Biochemist: The target is a DUF2383 domain-containing protein from Oscillospiraceae, and the binder is a 76-residue minibinder.

Target: MNDKEEKDTVKLLRQCDAGIKMGIGAINDVIPKAGDADLEDILKKSVKEHEKLRSEAEQLLNSWGRVGKNPSAMAKAMSTVKTDLTLMNGTEQDAAELVSKGCSMGIDKLRQSMDKYAAADGGSRKLTRDLISAEQRLMTDLKKYL

Starting design: MYLNDEEFDAKVEELARLLREAAEAIAAKGDPDSPEGVAANERVIRRVLLELLRNYGPQGMDEYDALFWFAFDAGN

The predicted pose of the binder on its target:
Amino acid sequence: MNDKEEKDTVKLLRQCDAGIKMGIGAINDVIPKAGDADLEDILKKSVKEHEKLRSEAEQLLNSWGRVGKNPSAMAKAMSTVKTDLTLMNGTEQDAAELVSKGCSMGIDKLRQSMDKYAAADGGSRKLTRDLISAEQRLMTDLKKYL
Amino acid sequence: MYLNDEEFDAKVEELARLLREAAEAIAAKGDPDSPEGVAANERVIRRVLLELLRNYGPQGMDEYDALFWFAFDAGN
């Protein structure tokens, strides 16, 4: 283990932790506006999956003697405002499109982070790939509403 | 498109700076994660998004999405 591996591992894990927290908050903002029971179930299932990944990220950070990071207040406000305005008179399709776009943006960011933190250990990279897979599964489940 | 890629990137950076300054001013008054701080951030952000949509239509949401990453990276 070297200093670069530890630095990249912690940074990647913190990126994942903040991103998962952001995703959970964003999905939870959409759930009361989903309007369709099957869509609501898809979103709630995804929140549960994200919560397991959050726990894993924080356990890995704890094994390095580090704590995670929260998304900024401004980033949280931007997500909440976007959801409120987009879904004020929105349909199930609008909700699915909003979440699916967020998944796509999150996947792109996670792939960039893996490239940026290239020395990160195998555990952190596996967590990141598992998170990407969770986003891809959500996008797939949402396709029937698009 | 209204803006080329270079003009779009420059606009996003300008708005990111302005939003960061507003967020810093809110944080200087108290805890940005308190109910008061959350409400203050949402008020500023709502005005920015509505202005983007009014001036750029649906393409204003693309600019807003780009600004999100500046806000997200600032927190990390």

How does the starting design sit?

Structural biologist: Its three helices gather around the target's helical stretch from Met74 to Leu85. Helix 1 meets Met74, helix 2 covers the nonpolar side chains along that stretch, and helix 3 lays aromatic rings against the target's Met22, Met78 and Met105. Binder aspartates pair with the target's Lys76, Lys82 and Lys109. All structures and outcomes here are computed, and none is confirmed by experiment.

Biochemist: The first variant changes the binder's Leu19 to Ala, Ile45 to Leu and Ala71 to Val. What happens?

Structural biologist: All three originally touch the target's Met74. Ile45 also meets its Ala77, Met78 and Val81, and Ala71 its Ala75 and Ser72. The combination is predicted to be neutral. Leu45 keeps the same partners, Ala19 only grazes Met74, and Val71 gains Met78 but loses a backbone hydrogen bond to Ser72, so gains and losses may cancel.

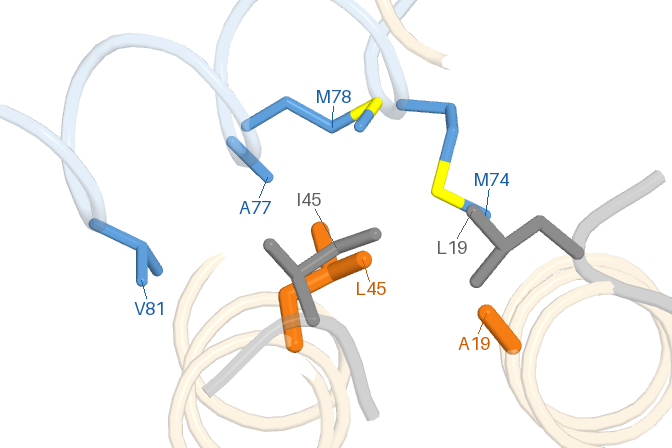
Ile45 to Leu and Leu19 to Ala, with old side chains gray, new ones orange, and target Met74, Ala77, Met78 and Val81 blue. These views use one predicted model apiece and draw its polar contacts as dashes; a bond that most other predictions lack is treated as absent in the text.

Biochemist: What about Asp65 to Lys, in helix 3?

Structural biologist: Asp65 forms a salt bridge with the target's Lys82 and rests against its Met105. This variant is a much poorer predicted binder. It cannot be placed reliably on the target, but repulsion between the two lysines is a plausible cause.

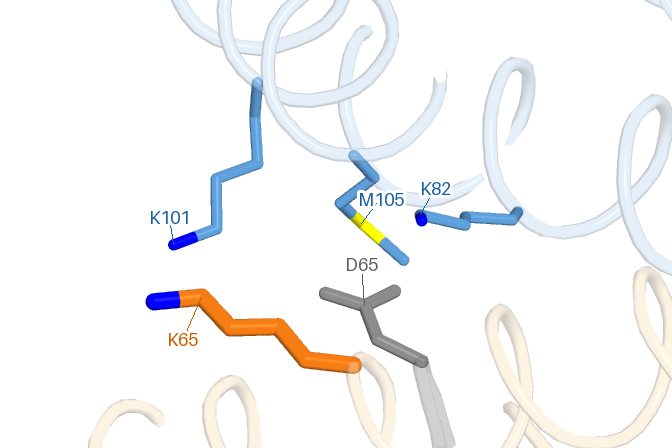
Asp65 to Lys, with target Lys82, Lys101 and Met105.

Biochemist: And Asp65 to Gly?

Structural biologist: This removes the side chain that pairs with target Lys82, and is predicted to weaken binding greatly. Again the placement is uncertain. Glycine adds no charge, so losing the acid may be enough, though glycine can also destabilize a helix.

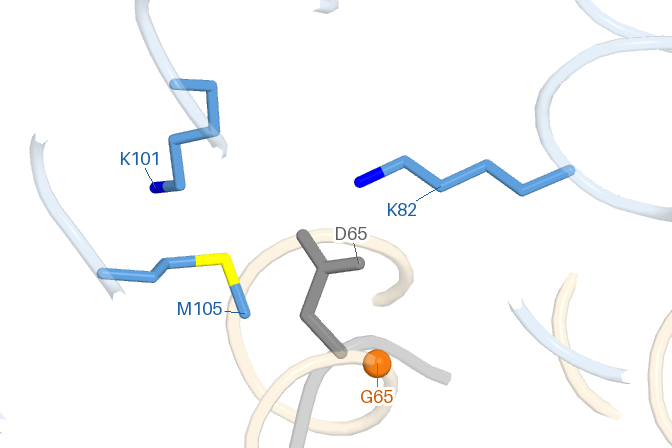
Asp65 to Gly, laid onto the earlier design's pose, with target Lys82, Lys101 and Met105.

Biochemist: How do Ala23 to Leu, Asn41 to Tyr and Met61 to Asp fare together?

Structural biologist: Ala23 touches the target's Met74, Asn41 skims its Ala73, Met74 and Ala77, and Met61 leans on its Lys82. The set is predicted to be deleterious. Tyr41 contacts Ala73 and Asp61 bridges to target Lys82 and Lys101, but Leu23 loses Met74. New salt bridges may not repay lost nonpolar packing, although no single substitution can be blamed.

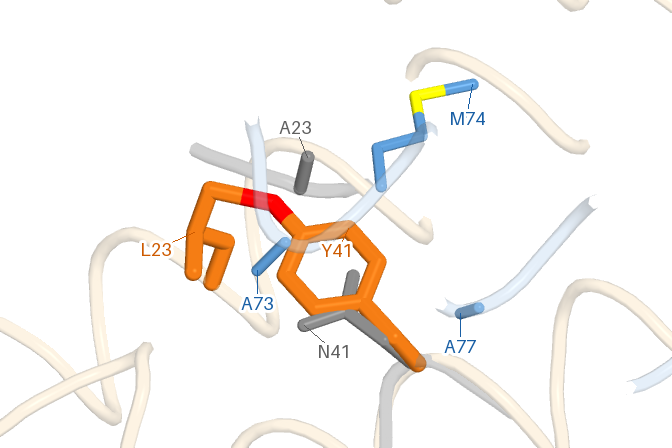
Asn41 to Tyr and Ala23 to Leu, with target Ala73, Met74 and Ala77.

Biochemist: What does Ile45 to Ala do alone?

Structural biologist: From helix 2, Ile45 faces the target's Met74, Ala77, Met78 and Val81. The variant is a much better predicted binder and becomes the current lead. Ala45 keeps all but Met74, which the binder's Val44 takes up, while Asn41 and Glu42 settle against target Ala73 and Thr80. The small side chain probably lets helix 2 lie closer, and alanine also suits a helix.

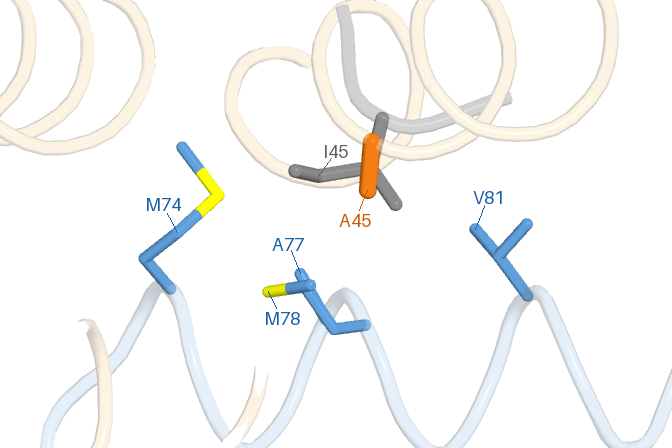
Ile45 to Ala, with target Met74, Ala77, Met78 and Val81.

Biochemist: With Ala45 in place, what comes of Asp65 to Gly?

Structural biologist: Here Asp65 pairs with both Lys82 and Lys101 of the target and touches its Met105. The substitution is predicted to be strongly deleterious. Both bridges vanish, the binder shifts, and its Tyr64 loses a hydrogen bond to the backbone of target Met78. That suggests the aspartate holds helix 3 in position.

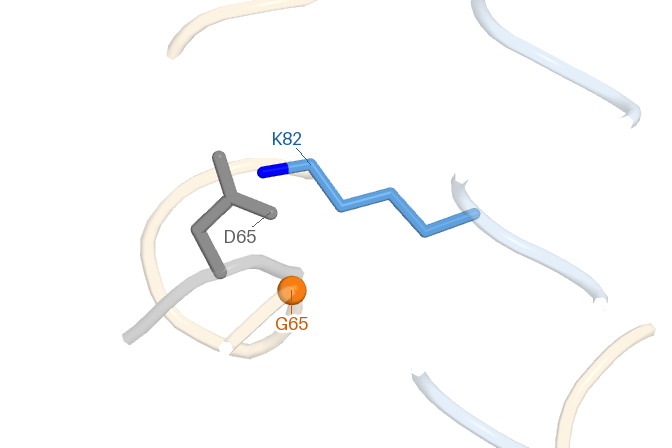
Asp65 to Gly, with the old binder laid onto the new pose beside target Lys82.

Biochemist: And Val38 to Thr, in helix 2?

Structural biologist: Val38 has no consistent partner on the target, and predicted binding is essentially unchanged. Thr38 has none either, which may explain the tolerance, although the binder's Ala45 and Leu50 lose touch with target Ala77 and Leu85.

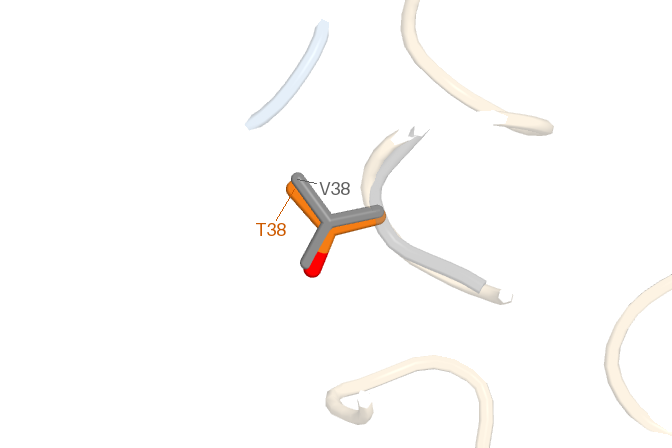
Val38 to Thr, with no target residue near enough to draw.

Biochemist: How about Leu18 to Phe, in helix 1?

Structural biologist: Leu18 lies outside the interface. The substitution is predicted to be neutral, probably because the ring also stays clear of the target. A backbone hydrogen bond between binder Asn76 and target Lys69 disappears at no evident cost.

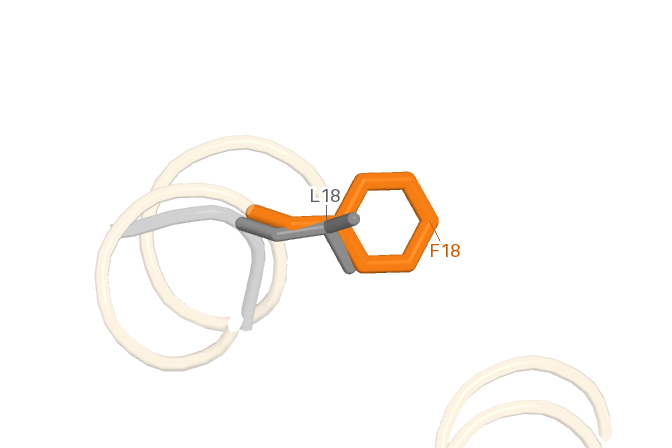
Leu18 to Phe, with no target residue close enough to show.

Biochemist: Suppose a variant combines Lys29 to Arg, Glu42 to Gln and Asn76 to Asp?

Structural biologist: Lys29 makes no lasting contact, Glu42 lies against the target's Ala77, Thr80 and Val81, and the terminal Asn76 bonds to its Lys69. This is neither a better nor a poorer predicted binder. Gln42 loses Thr80, while Asp76 stays against Lys69 and forms a salt bridge with target Arg14. A bridge at a chain end may be too mobile to add much.

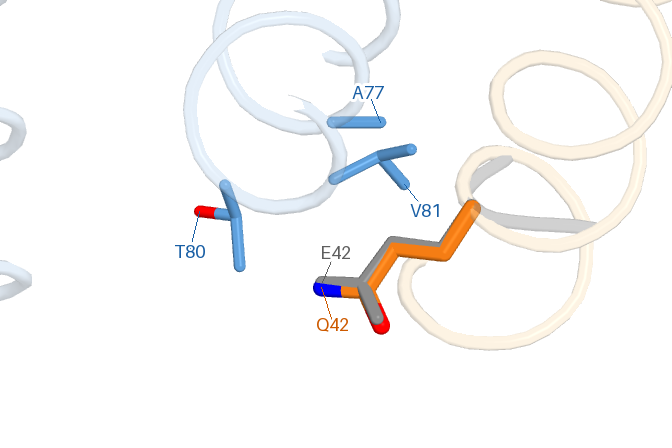
Glu42 to Gln, with target Ala77, Thr80 and Val81.

Biochemist: What of Leu49 to Phe, Leu50 to Val and Asp65 to Ser?

Structural biologist: Both leucines touch the target's Leu85, Leu49 also meets its Val81, and Asp65 bridges its Lys82 and Lys101. Together the substitutions are predicted to weaken binding sharply. Phe49 spreads onto target Met78 and Lys82, but Val50 falls out of contact and Ser65 makes neither bridge. Loss of the acid fits the other variants at position 65, though the leucine substitutions may contribute.

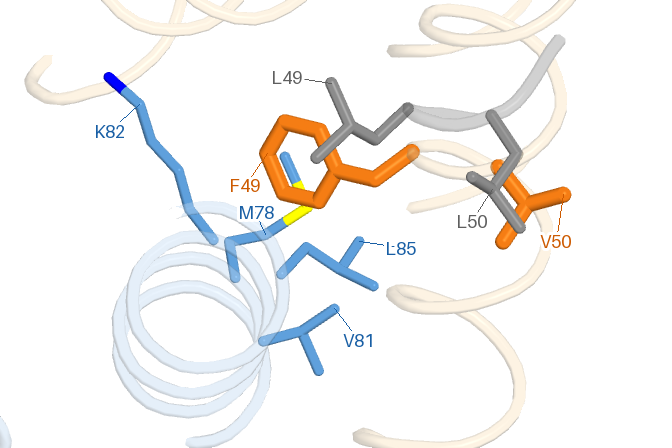
Leu49 to Phe and Leu50 to Val, with target Met78, Val81, Lys82 and Leu85.

Biochemist: What happens with Tyr64 to Phe?

Structural biologist: Tyr64, in helix 3, rests on the target's Met78 and hydrogen-bonds to its backbone. Removing the hydroxyl is predicted to be neutral. Phe64 retains Met78 and reaches target Lys82, so the ring seems to matter more than the bond.

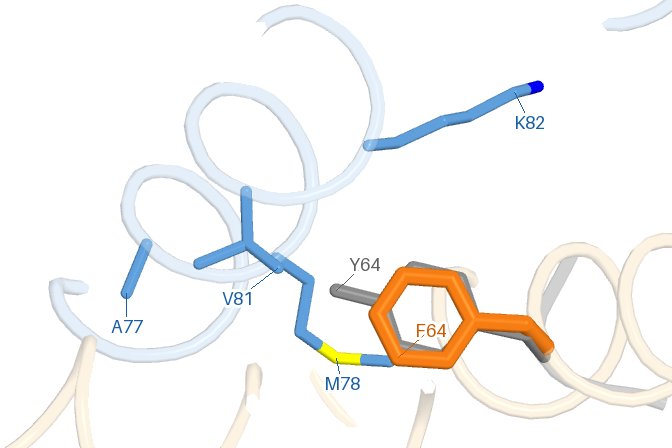
Tyr64 to Phe, with target Ala77, Met78, Val81 and Lys82.

Biochemist: And Leu19 to Thr?

Structural biologist: In the current lead, Leu19 reaches from helix 1 to the target's Met74 and Met78. Predicted binding stays about level. Thr19 keeps only Met74, and, as with the earlier alanine, a large side chain appears unnecessary here.

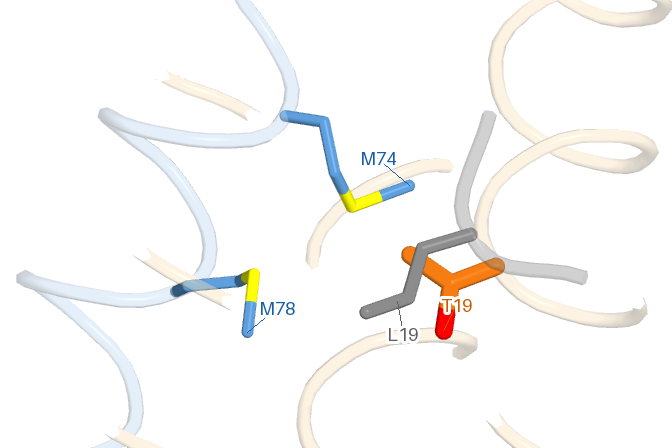
Leu19 to Thr, with target Met74 and Met78.

Biochemist: How does a variant with Glu42 to Gln, Glu63 to Leu and Phe70 to Arg compare?

Structural biologist: Glu42 meets the target's Ala77, Thr80 and Val81, while Glu63 and Phe70 in helix 3 have no regular target partners. The combination is predicted to be beneficial, and all three substitutions join the current lead. The contacts do not explain why: Leu63 and Arg70 remain off the interface, Gln42 loses Thr80, and Asp65 loses its bridge to target Lys101. No one substitution can take the credit.

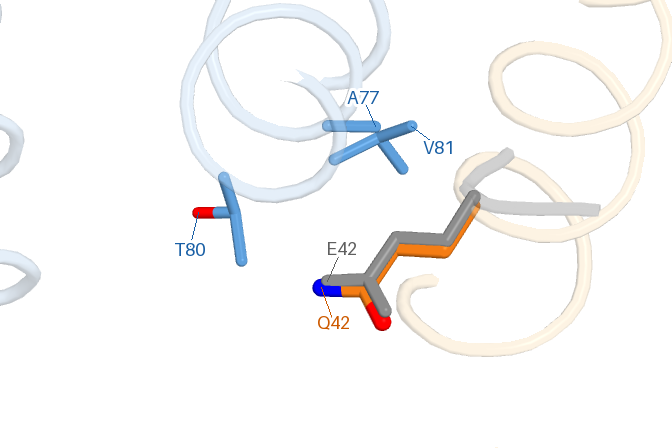
Glu42 to Gln, beside target Ala77, Thr80 and Val81.

Biochemist: What follows from Leu19 to Arg, Leu53 to Glu and Phe68 to Lys?

Structural biologist: Leu19 touches the target's Met74 and Met78, Leu53 has no stable partner, and Phe68 sits among its Met22, Ala75 and Met78. The result is a poorer predicted binder. Arg19 keeps only Met74, and Lys68 trades Ala75 for target Ser79 while approaching target Lys82. A positive charge in a nonpolar patch beside another lysine is a likely cost, though it is not isolated here.

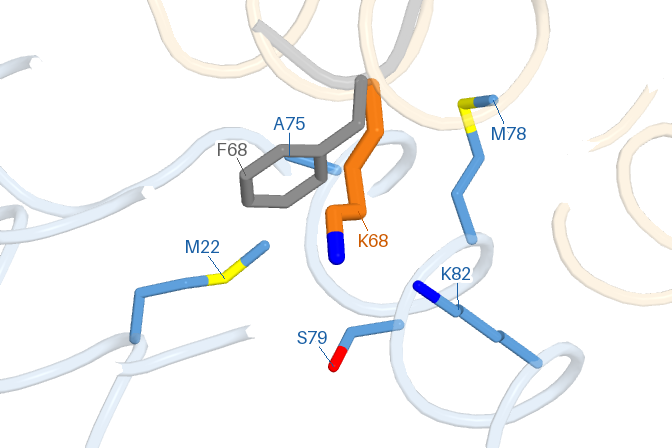
Phe68 to Lys, with target Met22, Ala75, Met78, Ser79 and Lys82.

Biochemist: And Phe68 to Ile by itself?

Structural biologist: This replaces the same ring between target Met22, Ala75 and Met78, and is predicted to weaken binding. Ile68 reaches only Met78. Being nonpolar seems insufficient, and the patch probably needs the breadth of the ring.

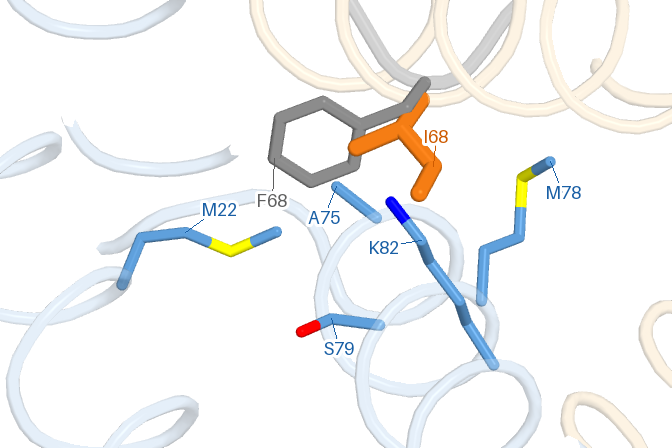
Phe68 to Ile, with target Met22, Ala75, Met78, Ser79 and Lys82.

Biochemist: What about Ala23 to Met, Asp33 to Lys and Ala45 to Thr?

Structural biologist: Ala23 contacts the target's Met74, Asp33 in a loop pairs with its Lys76, and Ala45 fits against its Ala77, Met78 and Val81. This set is predicted to be deleterious. Met23 keeps Met74, but Lys33 loses the bridge, Thr45 loses Ala77, and the binder's Pro32 and Asn41 leave target Ala73. Both the charge reversal and renewed bulk at position 45 could be responsible.

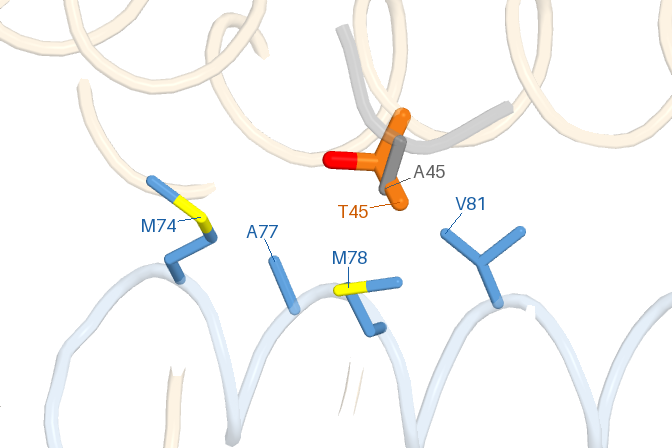
Ala45 to Thr, with target Met74, Ala77, Met78 and Val81.

Biochemist: Which design is best overall?

Structural biologist: The one carrying Ile45 to Ala, Glu42 to Gln, Glu63 to Leu and Phe70 to Arg. It is a far better predicted binder than the start, and its interface is modelled with confidence.

Final design: MYLNDEEFDAKVEELARLLREAAEAIAAKGDPDSPEGVAANQRVARRVLLELLRNYGPQGMDLYDALFWRAFDAGN

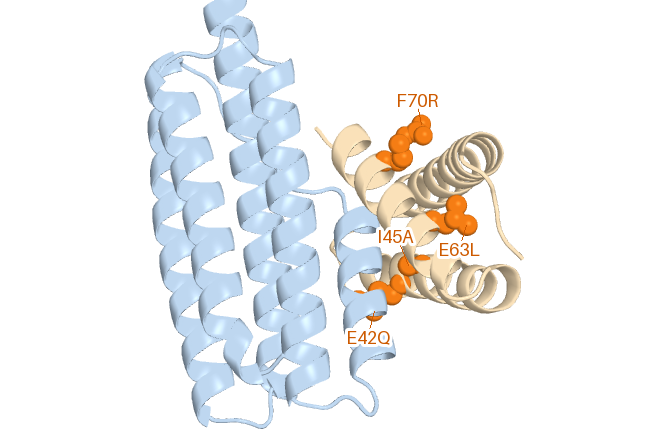
The final complex, with the target pale blue, the binder pale orange and side chains that differ from the start as orange spheres.

Biochemist: So what does this target want from a binder?

Structural biologist: The predictions favor a close nonpolar fit along the target's Met74 to Leu85, with acids facing nearby lysines. The clearest preferences in the binder are a small alanine at 45 against target Ala77, Met78 and Val81, an aspartate at 65 for target Lys82, and a broad aromatic ring at 68 spanning target Met22, Ala75 and Met78. The binder's Asp33, Leu49 and Leu50 look worth keeping, though that evidence comes from combined substitutions. Its Trp69, Phe72 and Asp73 also line the interface but are never varied.

Binder positions 18, 19 and 38 tolerate some change, and position 64 can do without its hydroxyl. The predictions argue against bulk at 45, losing the acid at 65, and a smaller or positively charged side chain at 68. Extra salt bridges elsewhere do not by themselves promise a better predicted binder.